Mutating a minibinder against Ktedonobacter ferredoxin

The target was a ferredoxin from Ktedonobacter: MHEPIIESHLQQYTQACNYCHAVCEQTLHYCLHKGGRLLQGDCVQALIDCSQICQLTQDLTLRQSPLQERARDLCAEACHRCTQTCQQFQEDAQMHACANMCQQCATACQ

The starting binder had this sequence: NEEDVESVRGHFDIFAAFIERNPGAYEFAMRQFDGFLEFFADDPEMRELVERFMRELREIYERYHPDEVDD

Here is the predicted structure of the unmutated complex.
Amino acid sequence: MHEPIIESHLQQYTQACNYCHAVCEQTLHYCLHKGGRLLQGDCVQALIDCSQICQLTQDLTLRQSPLQERARDLCAEACHRCTQTCQQFQEDAQMHACANMCQQCATACQ
Amino acid sequence: NEEDVESVRGHFDIFAAFIERNPGAYEFAMRQFDGFLEFFADDPEMRELVERFMRELREIYERYHPDEVDD
Repeated sequence: MHEPIIESHLQQYTQACNYCHAVCEQTLHYCLHKGGRLLQGDCVQALIDCSQICQLTQDLTLRQSPLQERARDLCAEACHRCTQTCQQFQEDAQMHACANMCQQCATACQ
Repeated sequence: NEEDVESVRGHFDIFAAFIERNPGAYEFAMRQFDGFLEFFADDPEMRELVERFMRELREIYERYHPDEVDD
């Protein structure tokens, strides 16, 4: 059996979620302070959901919870939504970077 | 502009801390900073700043994880 491959795969899930959580929190702070169009629509909600779900998924994966696979499915969905909402502001460097990280996380959780 | 610099610096701060603790963060950091290079394709001043941060992240990686880059 290729245990290093399995452990590497679990590391990829937790690493992506950890980095996406951090970027989403920073981006939320950015949106709240910049205001304006960044507070319209679903952007703030998507960032909060993605941040919280990414943190939850990390915890469940590290504990090897029987819920971890369903959490990763939910995380992939939240990260896809967050990617789409951030892409509405692709002229903004922070939002561009957040979309990039969320896309990487969504891919890692699939 | 100054907001763009702050965004790049914020990402540097995040990934510098992650790289110190985990060598796997280096690959993710480079992909994020490649995204900044693409975003600032027509801004030579910002591209130079992004490239400088990437060099600093590499130095952190090499300092904290020398076994990953030794001969």

All structures and outcomes described here were computed, and none was measured in the laboratory.

The first round made the mutation R31N in the binder's second helix, and predicted affinity rose. The arginine had lain against the target's Q104 and hydrogen-bonded to it. Asparagine kept both interactions and added a backbone hydrogen bond to the target's N100, so the shorter, neutral side chain may have let the helix settle more snugly. This design became the current lead.

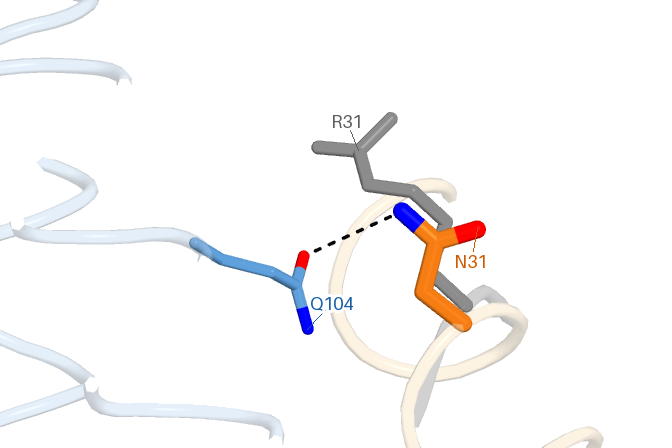
R31N beside target Q104, with the old side chain in gray, the new one in orange and target residues in blue. Throughout, dashed lines are the polar contacts of just the one model drawn; the description keeps to bonds found in a majority of the models.

With G24K+Q32M+F39V in round two, predicted affinity fell steeply. The binder's Q32 had hydrogen-bonded along the target from A97 to Q104, F39 had covered target E91, D92, A93 and H96, and G24 had only grazed the surface. The variant could not be placed reliably, so the responsible mutation remained unknown.

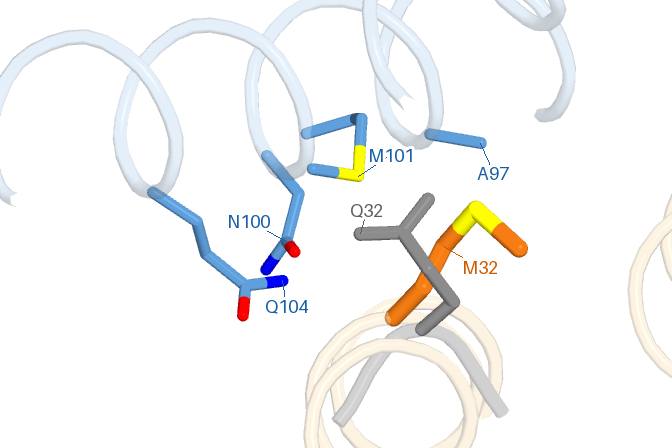
Q32M with target A97, N100, M101 and Q104.

Round three introduced H11Q+Q32V+V69A, which raised predicted affinity. In the first helix, Q11 preserved the histidine's hydrogen bond to target Q26 and its contact with A97, but let go of V23. V32 exchanged the glutamine's hydrogen bonds for nonpolar contact with target A97 and M101, while the binder's F15 newly reached V23 and M101. Smaller side chains may have let these greasy surfaces close together, though no mutation was tested alone. Position 69, in a loop, had no lasting contact before or after. All three were carried forward.

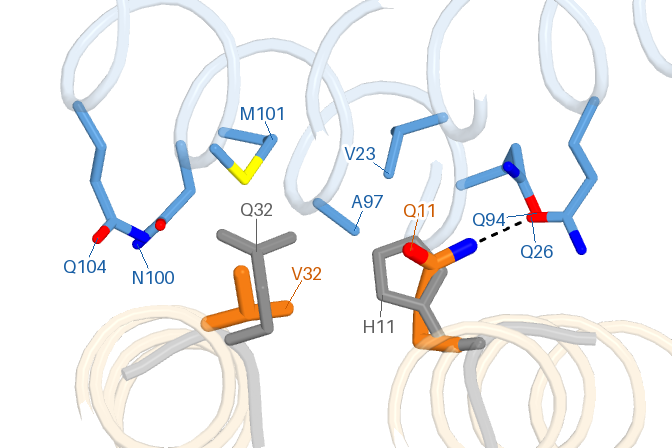
Q32V and H11Q among target V23, Q26, Q94, A97, N100, M101 and Q104.

Predicted affinity dropped sharply in round four, on S7N+F18M. In the current lead, S7 rested against target A93 and Q94, and the ring of F18 against N18, Y19 and A22. No dependable model of the new complex emerged, and this round could not separate the two mutations.

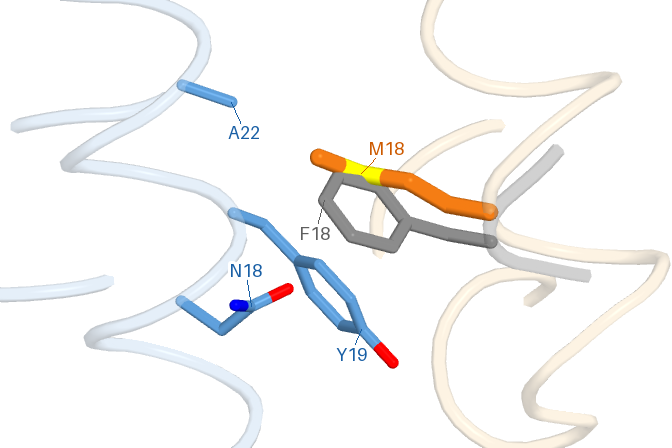
F18M near target N18, Y19 and A22.

Round five tried F18L alone and brought a large fall in predicted affinity. Leucine touched target Y19 but no longer N18 or A22, and the binder's F15 lost Y19 as well. A new backbone hydrogen bond from binder A25 to Y19 did not compensate. Hydrophobicity alone was apparently insufficient here, with a broad, flat ring needed to span the patch.

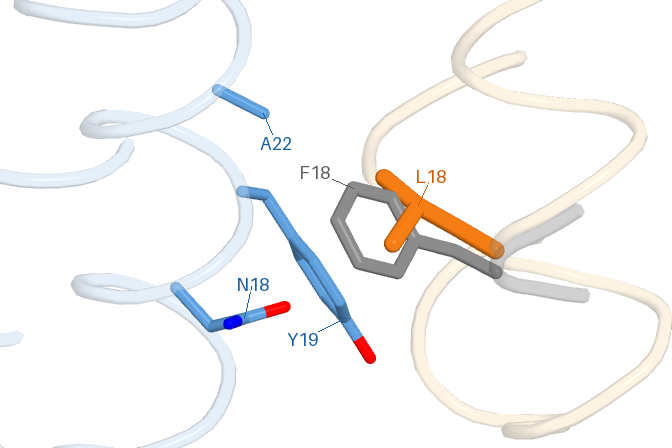
F18L alongside target N18, Y19 and A22.

For F18L+G35S+F39H, in round six, predicted affinity was far below the current lead's. L18 again reached only target Y19. S35 added a side-chain hydrogen bond to target H96, and H39 bonded to the backbone of target Q90 and E91 while leaving D92. Since F18L had caused a large fall by itself, the result said little about the other two mutations.

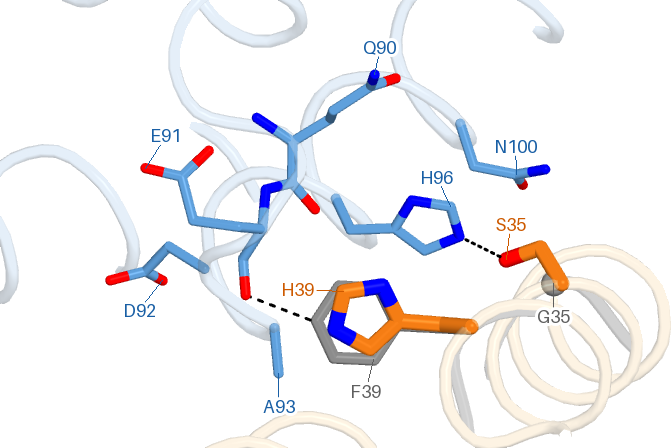
F39H and G35S with target Q90, E91, D92, A93, H96 and N100.

Round seven, E3D+F28V, lowered predicted affinity. D3 kept the salt bridge to target K34 but lost the glutamate's packing against Y30 and K34. V28 held on to target Y19, M101 and the backbone hydrogen bond to Q104, yet gave up the ring's packing against Q12, A16 and Q104. Both shorter side chains covered less of the target, and either could have contributed.

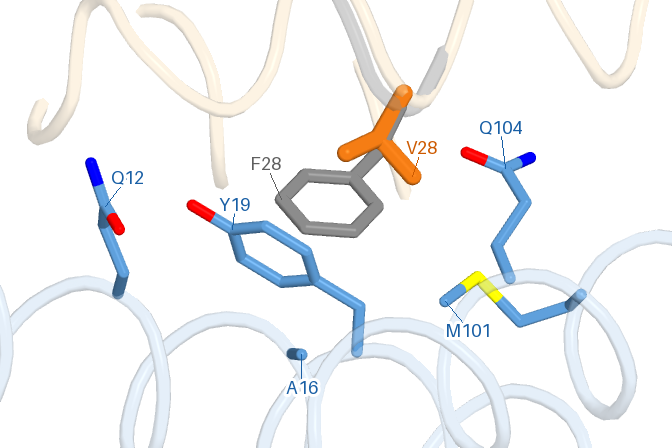
F28V facing target Q12, A16, Y19, M101 and Q104.

The single mutation G35L followed in round eight, and predicted affinity plunged. Glycine had brought the second helix's backbone within hydrogen-bonding distance of target H96. With leucine, no trustworthy binding arrangement was found, plausibly because so close an approach left no room for a bulky side chain.

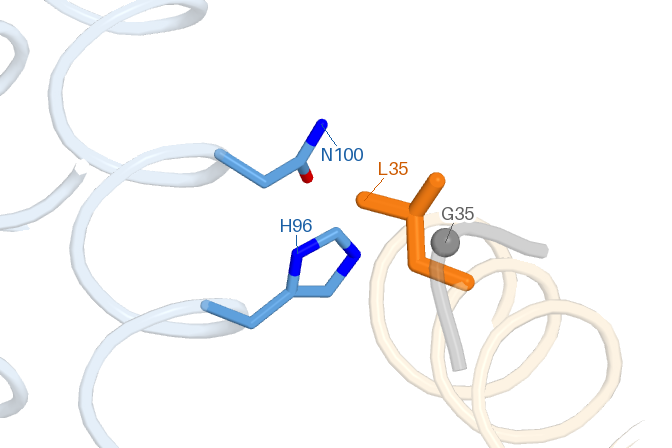
G35L next to target H96 and N100.

In round nine, D4L+S7T+F39Y sent predicted affinity far down. Position 4 still only skimmed target A93, and T7 met A93 and Q94 as serine had. Y39 retained the phenylalanine's partners and added hydrogen bonds to the target backbone at E91 and A93. The contacts did not explain the fall.

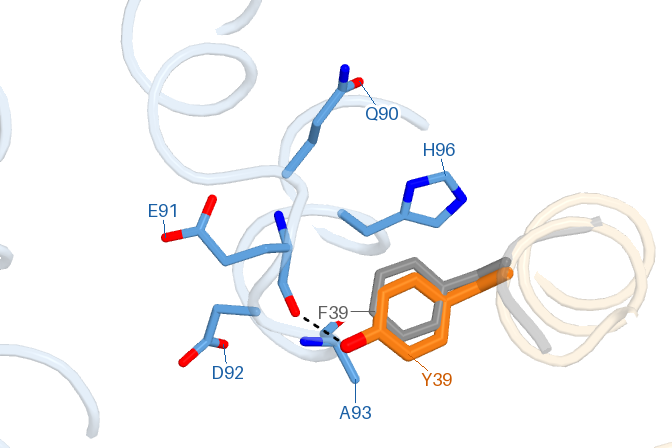
F39Y with target Q90, E91, D92, A93 and H96.

Round ten paired Q11D+F40L, at a heavy cost in predicted affinity. Q11 had bonded to target Q26 and leaned on A97, whereas F40 had scarcely reached A93. The variant's position on the target was uncertain. Burying a short, charged aspartate may have been unfavorable, but F40L could also have disturbed the binder's own core.

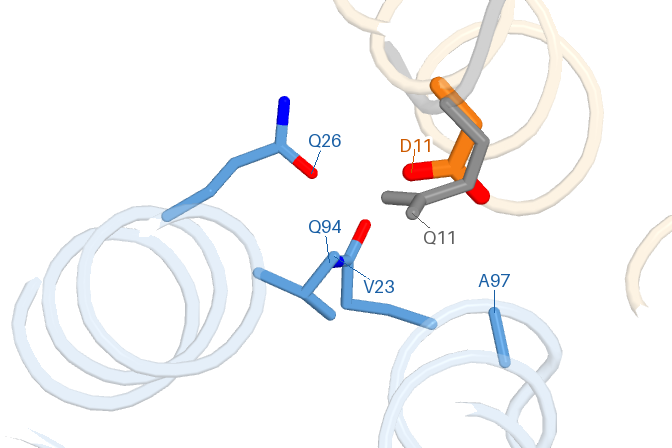
Q11D, laid onto the earlier design's pose, with target V23, Q26, Q94 and A97.

Predicted affinity hardly moved in round eleven, with S7A+I14L+G35S. A7 sat against target A93 and Q94 just as serine had, suggesting that the hydroxyl was dispensable. L14 kept target A22 and V23 but slipped off Q26, and S35 again bonded to H96. The combination was tolerated, and the current lead stayed in place.

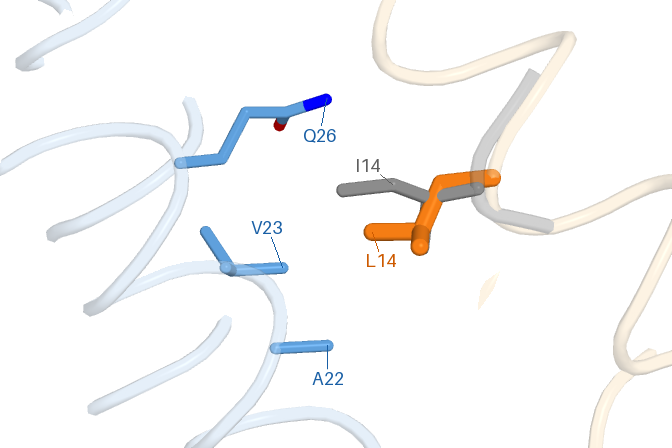
I14L opposite target A22, V23 and Q26.

Round twelve isolated G35S, which left predicted affinity about level. Serine kept the backbone hydrogen bond to target H96 and added side-chain bonding and packing there, and the binder's F36 also reached H96. Meanwhile, N31 lost its backbone bond to target N100, and V32 lost M101. Gains and losses seemed to cancel, and the mutation was not kept from this round.

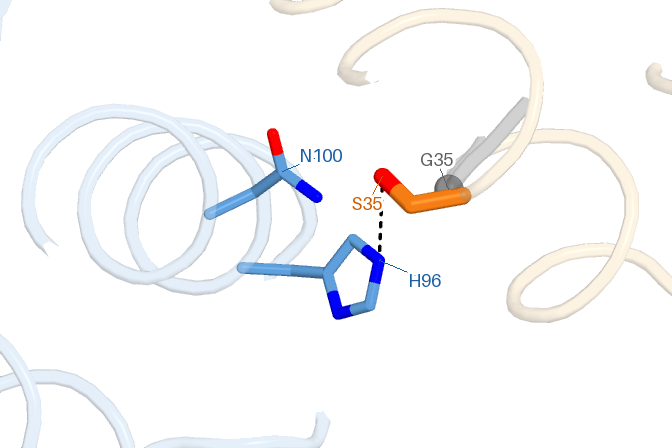
G35S beside target H96 and N100.

F18M by itself, in round thirteen, cut predicted affinity severely. Like leucine, methionine touched target Y19 while abandoning N18 and A22, and this time the binder's F15 lost target V23. The A25 backbone bond to Y19 reappeared without rescuing the design. A flexible chain seemed no better a substitute for the ring than a branched one, and this mutation could have accounted for round four.

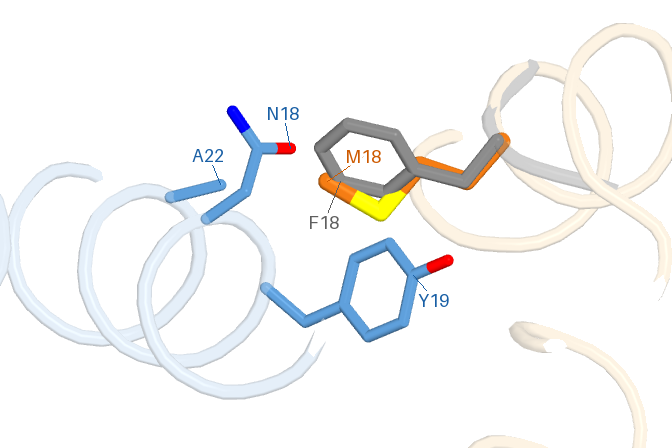
F18M against target N18, Y19 and A22.

Round fourteen tested F15W, and predicted affinity was essentially unchanged. Tryptophan kept target Y19 and M101 but not V23. Nearby, the binder's I14 lost target A22 and V23, and V32 lost M101. The larger ring seemed to fit at its neighbors' expense, and phenylalanine was retained.

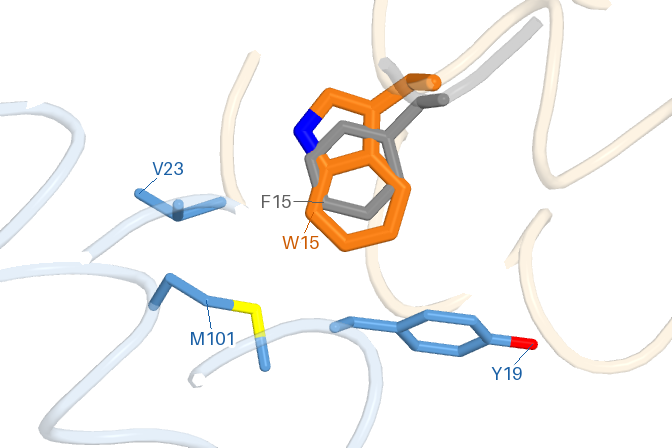
F15W among target Y19, V23 and M101.

A fall in predicted affinity came with I14L+G35T in round fifteen. L14 kept all of isoleucine's partners. T35 touched target H96 and N100 and bonded to H96 through its side chain, but the backbone bond to H96 vanished, as did that from binder G10 to target Q26. Since I14L had been tolerated alongside serine at 35, threonine's extra methyl group was the likelier cause, perhaps by nudging the binder out of position.

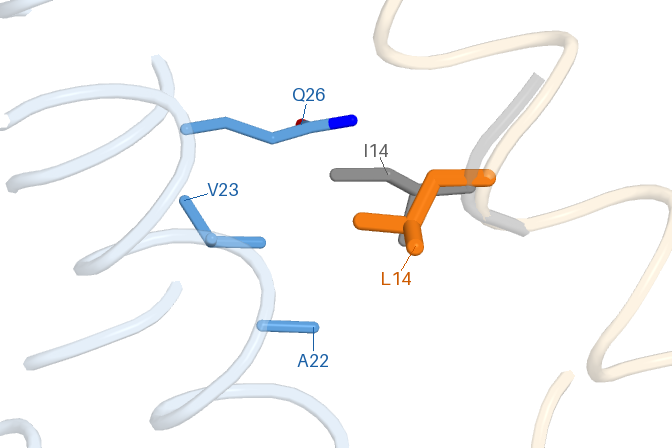
I14L with target A22, V23 and Q26.

Round sixteen combined N22D+G35S, and predicted affinity went up. In the loop between the binder's first two helices, N22 had only brushed target Q15 and Y19. D22 hydrogen-bonded to both and lay against Q15, and binder A25 gained its backbone bond to Y19. S35 made the same trade as before. Because G35S alone had been neutral, the gain probably came from the aspartate, whose carboxylate is a good acceptor for amide and hydroxyl donors. Both mutations entered the current lead.

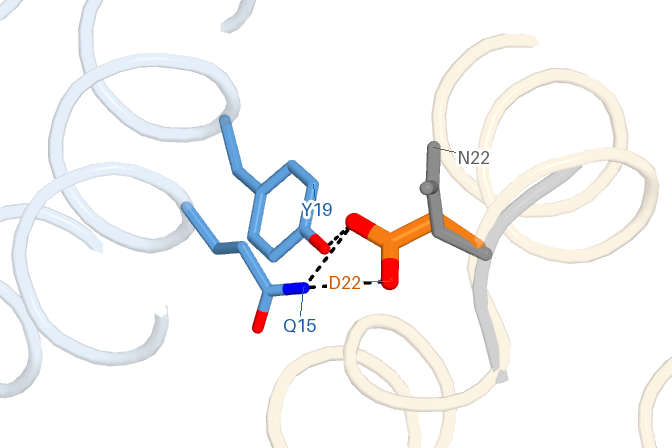
N22D near target Q15 and Y19.

Under G10A+Q11I+F28M, in round seventeen, predicted affinity declined. A10 preserved the backbone hydrogen bond to target Q26. I11 still touched A97 but had no polar group to offer Q26, and M28 kept target A16, Y19 and Q104 while losing Q12 and M101. The missing bond and the missing ring were both plausible causes, and neither was isolated.

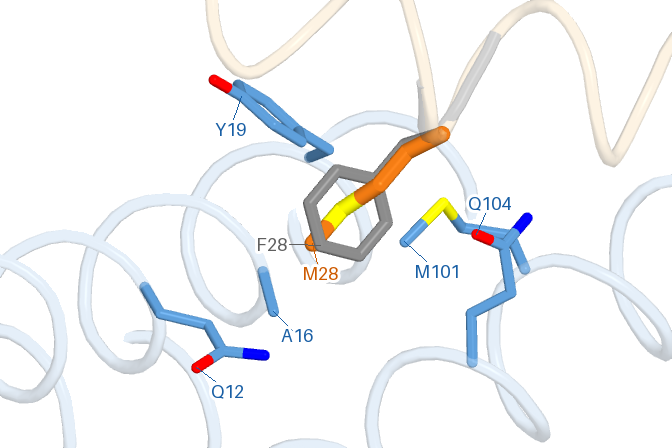
F28M with target Q12, A16, Y19, M101 and Q104.

Round eighteen made V32F, and predicted affinity fell a long way. The ring reached target V23 and M101 in addition to valine's partner, A97. However, the binder's S7 came off target A93, Q11 off A97 and I14 off A22. The extra bulk appeared to wedge the first helix away, so a residue with more contacts of its own gave a poorer interface overall.

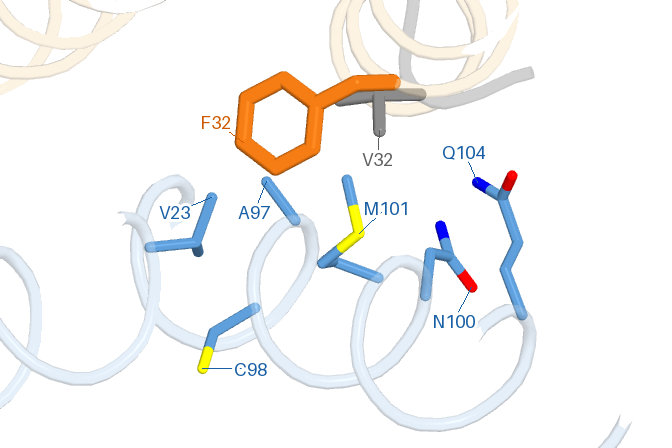
V32F among target V23, A97, C98, N100, M101 and Q104.

In round nineteen, V32A+F39T also produced a large drop in predicted affinity. A32 lost target A97 and only grazed N100 and Q104. T39 touched target A93 and hydrogen-bonded to H96, but no longer covered E91 and D92, and the binder's S35 lost its backbone bond to H96. Both sites were probably underfilled, though their shares of the loss could not be separated.

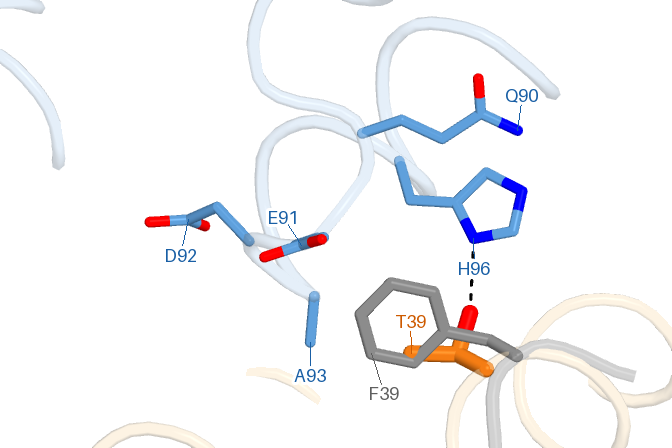
F39T facing target Q90, E91, D92, A93 and H96.

The best design was therefore the one from round sixteen, carrying H11Q+N22D+R31N+Q32V+G35S+V69A. Its interface was modelled with confidence, and its predicted affinity was far above that of the starting binder.

Its sequence was: NEEDVESVRGQFDIFAAFIERDPGAYEFAMNVFDSFLEFFADDPEMRELVERFMRELREIYERYHPDEADD

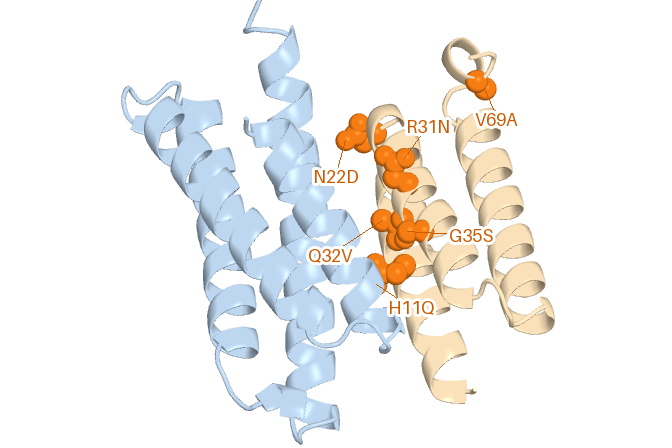
The whole final complex, with the target in pale blue, the binder in pale orange and the side chains that differ from the start as orange spheres.

Taken together, the predictions favored a binder that laid aromatic rings across this target's helical face. The clearest case was binder F18, spanning target N18, Y19 and A22, where neither leucine nor methionine sufficed. Binder F28, over target A16, Y19 and M101, and F39, over E91 to H96, also seemed worth keeping, although their replacements always came with other mutations. Position 15 accepted phenylalanine or tryptophan, and position 14 isoleucine or, in one combination, leucine. F36, against target A93, H96 and A97, was never varied.

Between the rings, the predictions favored compact side chains: valine at binder position 32 against target A97, glycine or serine at 35 against H96, and serine or alanine at 7 against A93 and Q94. Among polar residues, they favored glutamine at binder position 11 for target Q26, aspartate at 22 for Q15 and Y19, and asparagine at 31 for Q104, with E3 retained opposite K34. The things to avoid were bulk at 32 or 35, smaller replacements for the rings, and the assumption that an added hydrogen bond would by itself raise predicted affinity.